The target was a maltose/galactoside acetyltransferase domain-containing protein from Parabacteroides.

Target sequence, possibly a single domain: MKEINNYQRFLSGEYCNYLDAEVLEMIVKTQKCLSVLNDITTTEKERKEILSKMLGSIGIHSSIGYNFTCQCGKHIFIGEKTIINNNCTMMDENHIHIGDRVRLLAKKHKNTRPYIECKKGVNLIND

Starting nanobody binder, numbered sequentially along the chain: EVQLVESGGGLVQAGGSLRLSCVASGITLRNNVLAWYRQPPGNERDWVATILLDETAYADSVKGRFTVSRDNAKNTLYLQMNSLEPEDTATYYCWDRDNKIWGQGTLVTVSS

The two are predicted to dock like this:
């Protein structure tokens, strides 16, 4: 299922051409999805559908808070009953796997927010 | 003057079809995130469908029956509604998220 091209180099963190149409189109689509997700007028029904279109996968009863940002979206895979708090940033150049029942919570310290940068893949599991 | 004007509503029997149009003036719809909402009598507005570049998303209650599309040359958003049911009776509104503008609404009544 893997194709060796500029997109595959992007996934691996190797040198790639960010002006390539495939990479650019994915990023632009994700920016539009994020604008919907972070708009206060968007209903929860719409947010849920847009999340499932933007992300690689998201399991049942999982939620992502407001002011979420990511680079690709499609490289993020979230299990069931997982809570991603507000203001989370996920730089998913490579795959980010978050398992079931994970709680990514910002502590009450000022300006602390969840941040995940992935150049080699990330797996977060809470069982 | 910037506005969205819906049309195409009316009375239709259950099982029938309607196509709604939303024409923009004073703004362009190209590349904007656009949506259809509906307000059943006595209820709050409820999300129906969203079009975002080449992606579409639908509420579960209308999946497989409704299709959202746009024609950039006519600056128009469409909602094709098939297999209509009495529960689809509502005033339908278009929403341009980028410009934060609602249309005035068009009434759809589905008789049983």
């Amino acid at each position: 299922m893997k194709e060796i091209n500029n997109y595959q180099r992007f996934l691996s963190g190797e040198y790639c051409n960010y002006l390539d149409a495939e990479v650019l189109e994915m990023i632009v689509k994700t920016q539009k999805c994020l604008s919907v997700l972070n708009d206060i007028t968007t209903t929860e029904k719409e947010r849920k559908e847009i999340l499932s279109k933007m992300l690689g996968s998201i399991g049942i009863h999982s939620s992502i808070g407001y002011n979420f940002t990511c680079q690709c979206g499609k490289h993020i895979f979230i299990g069931e009953k997982t809570i991603i708090n507000n203001n989370c940033t996920m730089m998913d150049e490579n795959h980010i796997h978050i398992g079931d029942r994970v709680r990514l919570l910002a502590k009450k310290h000022k300006n602390t927010r969840p941040y995940i940068e992935c150049k080699k893949g990330v797996n977060l599991i809470n069982d | 003057e910037v506005q969205l004007v819906e049309s195409g509503g009316g009375l239709v029997q259950a099982g029938g079809s309607l196509r709604l149009s939303c024409v923009a003036s004073g703004i362009t719809l190209r590349n904007n995130v656009l949506a259809w909402y509906r307000q059943p009598p006595g209820n709050e507005r409820d999300w129906v469908a969203t079009i975002l570049l080449d992606e579409t998303a639908y509420a579960d209650s209308v999946k497989g029956r409704f299709t959202v599309s746009r024609d950039n040359a006519k600056n128009t958003l469409y909602l094709q509604m098939n297999s209509l049911e009495p529960e689809d009776t509502a005033t339908y509104y278009c929403w341009d998220r980028d410009n934060k503008i609602w249309g005035q609404g068009t009434l759809v009544t589905v008789s049983s």

Every structure and binding outcome described here was predicted computationally rather than measured.

## Trial 1: Leu53Val, Tyr58Trp and Asp98Asn

In the binder's CDR2, Leu53 rested against target Lys29 and Tyr58 grazed target Glu49, while Asp98 in CDR3 formed a salt bridge with target Lys32. Substituting Val, Trp and Asn, respectively, presumably made the binder inferior to the parent sequence in predicted binding. No reliable complex was obtained, and the three effects could not be separated.

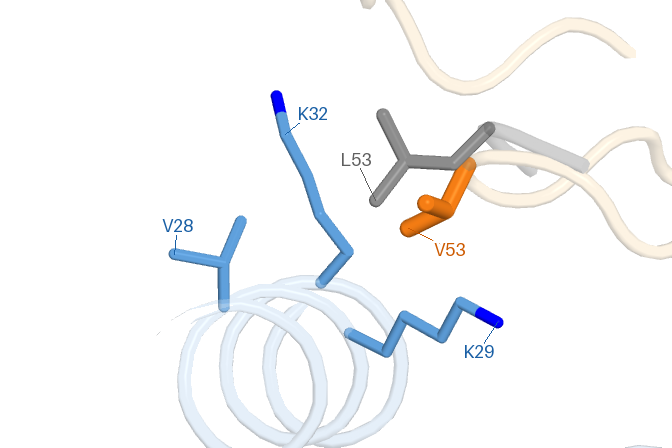
Leu53Val is overlaid on the parent's pose near target Val28, Lys29 and Lys32, with the old side chain gray, the new one orange and target residues blue. Dashes in these pictures mark polar contacts in a single prediction; the discussion ignores those that don't recur across predictions.

## Trial 2: Tyr58Trp, Arg97His and Asp98Gly

Tyr58Trp was combined with Arg97His and Asp98Gly in CDR3. Arg97 lay against target Val36, formed salt bridges with Asp39 and Glu46, and hydrogen-bonded to Thr41 and Thr42. The substitutions were predicted to strongly disfavor complex formation, and the binder could not be placed with confidence. Histidine is shorter than arginine and mostly neutral, and glycine has no side chain, so lost charge pairing may have contributed.

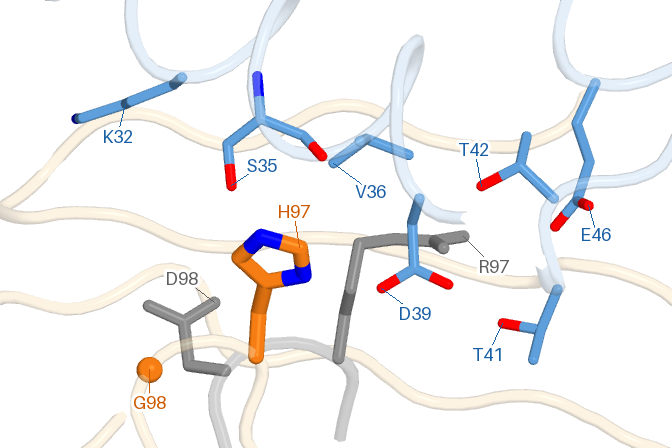
Arg97His and Asp98Gly are shown with target Lys32, Val36, Asp39, Thr41, Thr42 and Glu46.

## Trial 3: Val33Phe, Asp54Gln and Thr56Trp

Val33 in CDR1 contacted target Lys32 and Val36. In CDR2, Asp54 paired with target Lys29, and Thr56 made a backbone hydrogen bond with target Lys53. The variant carrying Val33Phe, Asp54Gln and Thr56Trp was predicted to bind far worse, and its orientation was uncertain. Crowding by either aromatic ring, or loss of the acid, could have been responsible.

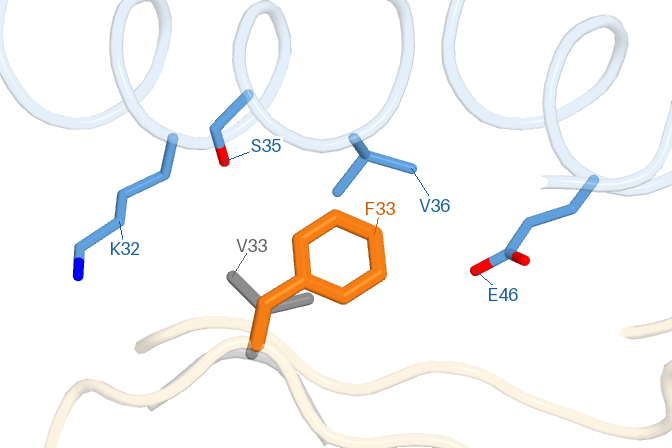
Val33Phe is overlaid on the parent's pose beside target Lys32, Ser35, Val36 and Glu46.

## Trial 4: Leu52Gln

Leu52 in CDR2 packed against Lys32 and Cys33 on a target helix. In predicted binding, Leu52Gln left the binder far inferior to the parent sequence, with no dependable pose. Cysteine and the hydrocarbon stem of lysine offer a largely nonpolar surface, where an amide would probably shed water without finding compensating hydrogen bonds.

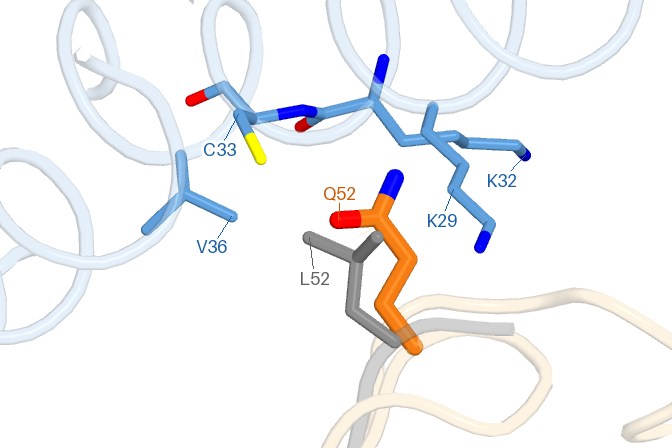
Leu52Gln is superimposed on the parent's pose near target Lys29, Lys32, Cys33 and Val36.

## Trial 5: Leu52Tyr

The same leucine, lying against target Lys32 and Cys33, was replaced with tyrosine. Relative to the parent sequence, this seemed to greatly disfavor complex formation, and the prediction again settled on no convincing arrangement. The rigid ring and its hydroxyl may have been too large or too polar for the site.

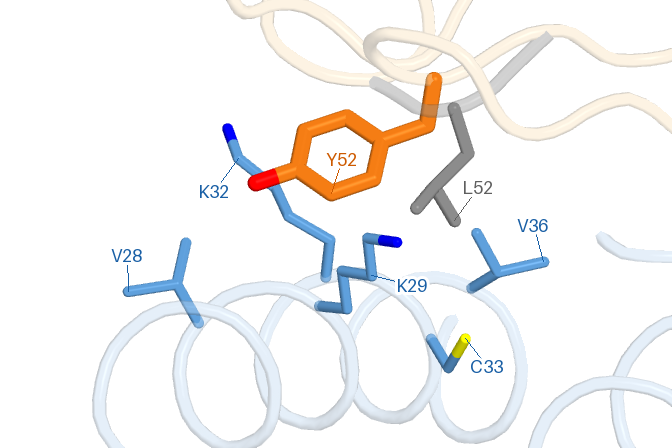
Leu52Tyr is laid onto the parent's pose beside target Val28, Lys29, Lys32, Cys33 and Val36.

## Trial 6: Leu52Ile

Leu52Ile kept the size of the residue facing target Lys32 and Cys33 but moved its branch point toward the backbone. The variant was predicted to bind far better and became the parent sequence.

Ile52 retained both contacts. Binder Glu55 gained packing against target Lys53, while binder Val33 and Asp98 lost their interactions with target Lys32. The position apparently suited a compact aliphatic residue, and the altered branching may have seated the loop more favorably, although the contacts alone did not explain so large a gain.

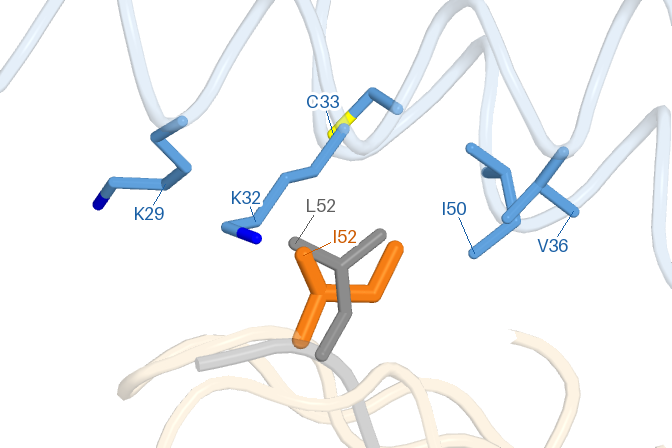
Leu52Ile is shown among target Lys29, Lys32, Cys33, Val36 and Ile50.

## Trial 7: Asp54Glu, Glu55Asp and Ala57Thr

In CDR2, Asp54 and Glu55 both formed salt bridges with target Lys29, and Glu55 also leaned on target Lys53. Ala57 only brushed target Glu49, Ile50 and Lys53. Together, Asp54Glu, Glu55Asp and Ala57Thr made the binder far inferior to the parent sequence in predicted binding.

Glu54 made no stable contact. Asp55 held target Lys29 but no longer reached Lys53, and Thr57 packed against target Glu49 and Lys53. Since charge was conserved, the length of the acids may have mattered, though an effect of the threonine could not be excluded.

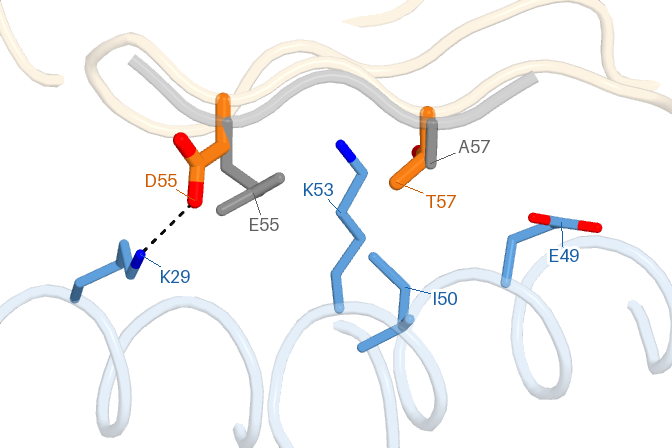
Glu55Asp and Ala57Thr are shown with target Lys29, Glu49, Ile50 and Lys53.

## Trial 8: Arg97Leu

Binder Arg97 still bridged target Asp39 and Glu46, hydrogen-bonded to Thr42 and lay against Val36. Arg97Leu was predicted to strongly disfavor complex formation and gave no trustworthy pose. Leucine could mimic the arginine's nonpolar stem but not its charged tip, which suggested that the polar network was the essential part.

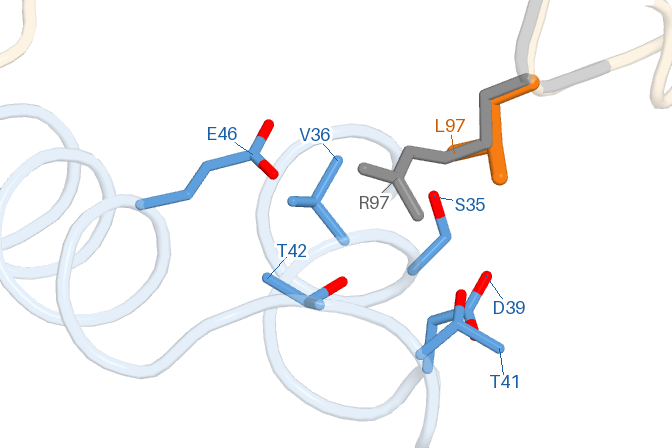
Arg97Leu is overlaid on the parent's pose near target Val36, Asp39, Thr41, Thr42 and Glu46.

## Trial 9: Thr50Ile

Thr50 in CDR2 hydrogen-bonded to target Glu46. The Thr50Ile variant was predicted to bind worse than the parent sequence. The new side chain packed against the target's Val36 and Ile50, but this apparently did not repay the loss of a hydroxyl partner for the glutamate.

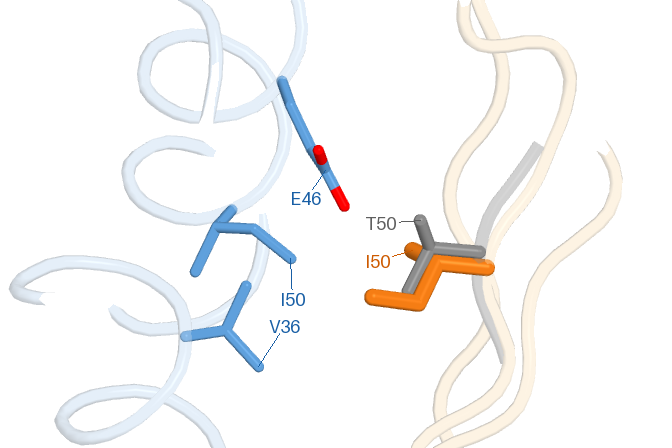
Thr50Ile is shown with target Val36, Glu46 and Ile50.

## Trial 10: Thr50Arg, Asp54Ser and Tyr58Asp

Thr50Arg, Asp54Ser and Tyr58Asp altered CDR2 residues that respectively hydrogen-bonded to target Glu46, paired with Lys29 and skimmed Glu49. The resulting binder was predicted to be far inferior to the parent sequence, with no well-defined placement. Arginine may have been too long, serine could not form a salt bridge, and aspartate brought a like charge toward target Glu49, but none was tested alone.

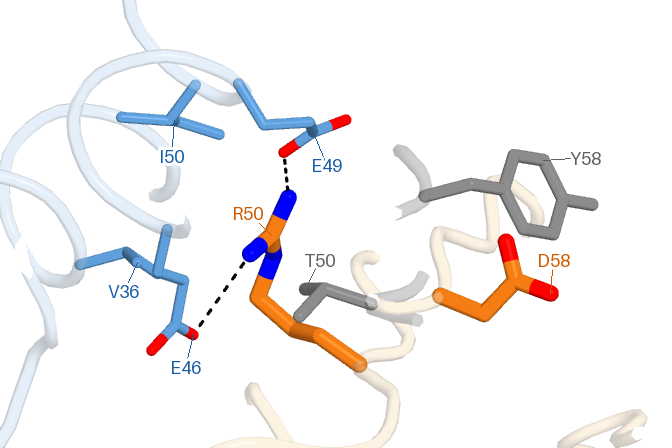
Thr50Arg and Tyr58Asp are shown with target Val36, Glu46, Glu49 and Ile50.

## Trial 11: Glu55Arg

Glu55Arg reversed the charge of the CDR2 residue that paired with target Lys29 and packed against target Lys53. This seemed to strongly disfavor complex formation, and no reliable pose was predicted. Repulsion from the two lysines was the likeliest cause, although this did not establish that the position required an acid.

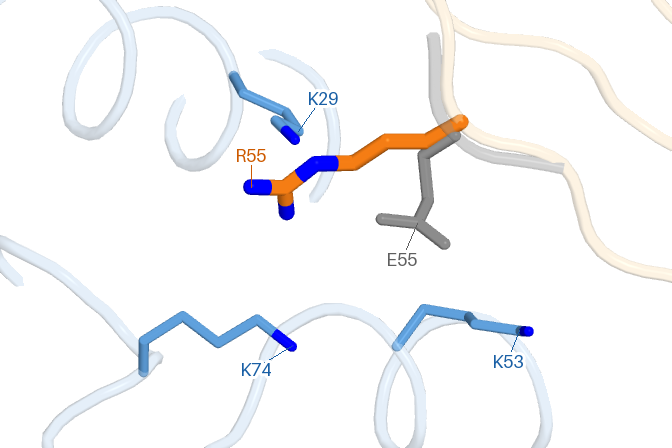
Glu55Arg is superimposed on the parent's pose near target Lys29, Lys53 and Lys74.

## Trial 12: Lys100Tyr

Lys100 in CDR3 had formed a salt bridge with target Asp39 in the starting design but was now only marginally in contact. The Lys100Tyr variant was predicted to bind far worse and lacked a credible pose. So faint a contact did not explain the result; longer-range attraction or the conformation of CDR3 may have been involved.

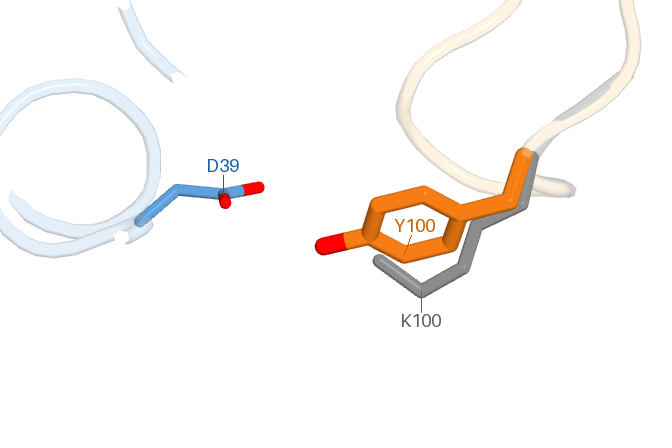
Lys100Tyr is laid onto the parent's pose beside target Asp39.

## Trial 13: Ile52Asn, Asp54Glu and Arg97Asn

Ile52Asn, Asp54Glu and Arg97Asn changed the binder residues facing, in turn, target Lys32 and Cys33, target Lys29, and the target acids Asp39 and Glu46. In predicted binding, the variant was far inferior to the parent sequence, and its position on the target was unresolved. This agreed with the single substitutions at positions 52 and 97, without showing which change dominated.

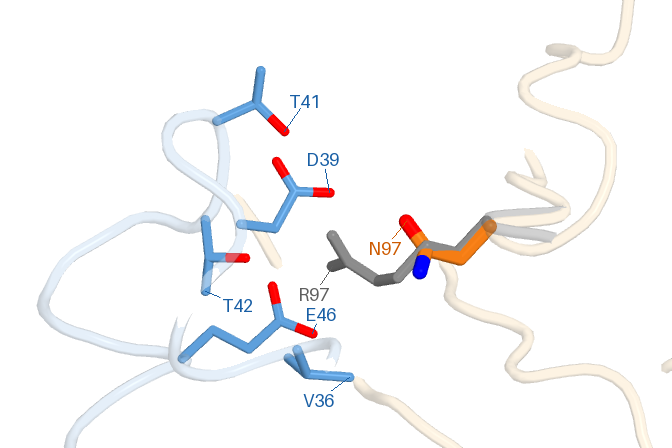
Arg97Asn is overlaid on the parent's pose near target Val36, Asp39, Thr41, Thr42 and Glu46.

## Trial 14: Leu53Gln

Leu53 in CDR2 now lay against both Lys29 and Lys32 of the target. Relative to the parent sequence, Leu53Gln was predicted to disfavor complex formation.

Gln53 packed against target Lys29 and hydrogen-bonded to its backbone but lost Lys32, which binder Val33 and Asp98 contacted again. These gains were evidently insufficient, perhaps because leucine covered the lysine stems more effectively.

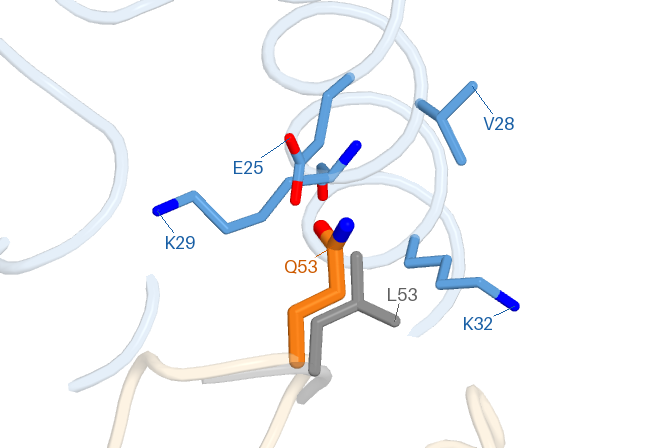
Leu53Gln is shown with target Glu25, Val28, Lys29 and Lys32.

## Trial 15: Val33Ile

Val33 in CDR1 had retained only its contact with target Val36. The Val33Ile variant was predicted to bind better and became the parent sequence. Ile33 reached both Val36 and Lys32 on the target. One extra carbon probably filled a small gap, without the bulk of the phenylalanine included in trial 3.

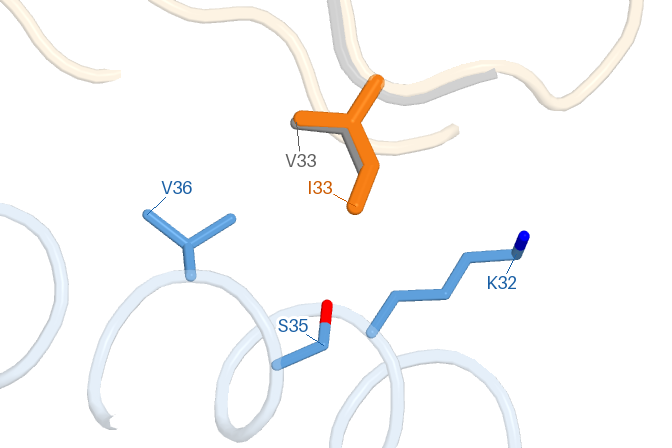
Val33Ile is shown with target Lys32, Ser35 and Val36.

## Trial 16: Leu53Glu

Leu53Glu placed an acid where the binder's leucine packed against target Lys29 and Lys32. This presumably made the binder inferior to the parent sequence in predicted binding, even though Glu53 kept both contacts and added a salt bridge with Lys32. The ion pair may not have repaid the cost of desolvating the acid. Together with the valine and glutamine variants, this pointed to a preference for a nonpolar side chain with leucine's reach.

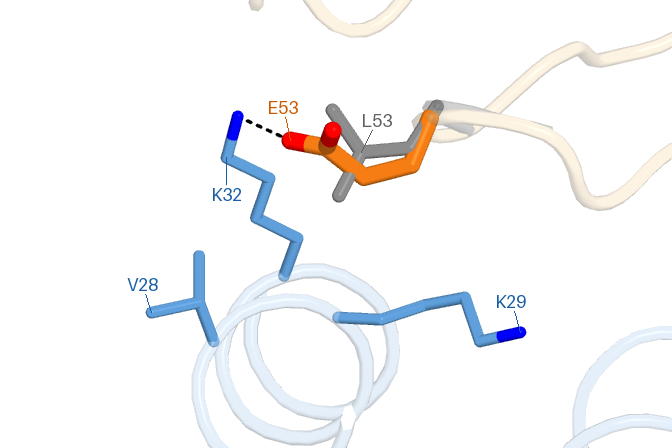
Leu53Glu is shown with target Val28, Lys29 and Lys32.

## Trial 17: Asn31Asp, Glu55Met and Ala57Val

Asn31 in CDR1 made a backbone hydrogen bond with target Lys32. In CDR2, Glu55 engaged target Lys29 and Lys53, while Ala57 made only glancing contact with target Glu49, Ile50 and Lys53. Asn31Asp, Glu55Met and Ala57Val together were predicted to favor complex formation, and all were carried forward.

Asp31 kept the backbone bond. Met55 gave up the salt bridge but packed against target Cys33 and Lys53, and Val57 settled against all three residues that alanine had brushed. Fuller nonpolar packing and an acid near target Lys32 were plausible contributors, but no substitution could be credited individually.

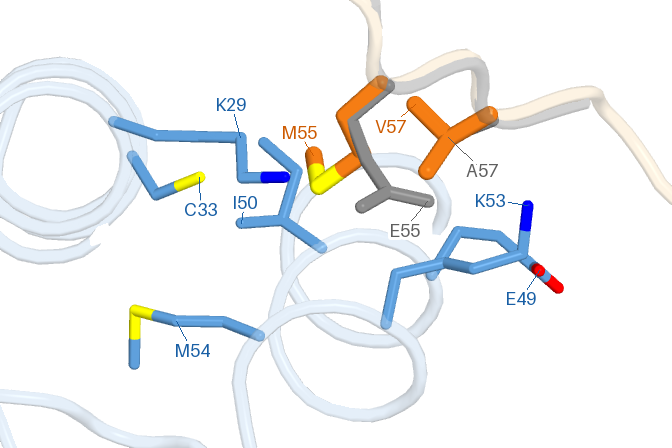
Glu55Met and Ala57Val are shown with target Lys29, Cys33, Glu49, Ile50, Lys53 and Met54.

## The resulting design and the target's preferences

The best design overall carried Asn31Asp, Val33Ile, Leu52Ile, Glu55Met and Ala57Val. It had a confidently modelled interface and was predicted to bind far better than the starting nanobody.

Final sequence: EVQLVESGGGLVQAGGSLRLSCVASGITLRDNILAWYRQPPGNERDWVATIILDMTVYADSVKGRFTVSRDNAKNTLYLQMNSLEPEDTATYYCWDRDNKIWGQGTLVTVSS

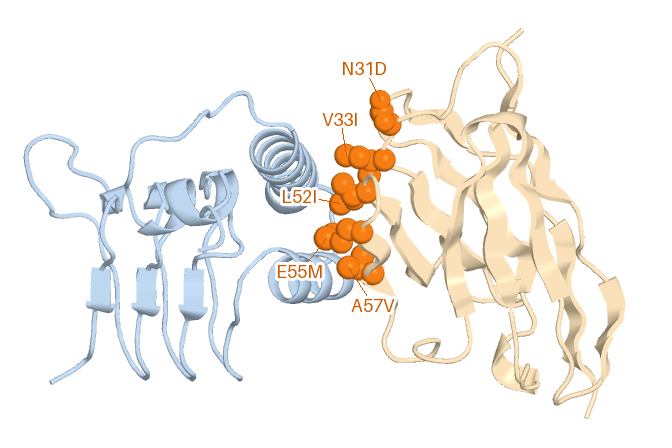
The whole final complex is shown with the target pale blue, the binder pale orange and the side chains that differ from the start as orange spheres.

The predictions favored closely fitted aliphatic side chains against the target's helices, including the stems of its lysines. The clearest preferences were binder Ile52 against target Lys32 and Cys33, Ile33 against Lys32 and Val36, and Leu53 across Lys29 and Lys32. Binder Met55 and Val57 extended this packing but were supported only jointly with Asp31.

Around this patch, the predictions favored keeping binder Arg97 for target Asp39 and Glu46, the hydroxyl of Thr50 for target Glu46, and Lys100 in CDR3. Binder Asp54, paired with target Lys29, also appeared worth retaining, although it was never changed alone. The framework contributions went untested: Trp47 packed against target Lys45, Glu46 and Glu49, while binder Asp46 and Lys63 paired with target Lys45 and Glu49, respectively.

The predictions disfavored polar or aromatic residues at binder position 52, polar residues at 53, a positive charge at 55, and nonpolar replacements at 50 or 97. An added hydrogen bond or salt bridge did not ensure better predicted binding, and the most dependable gains came from small changes in the shape of side chains that were already nonpolar.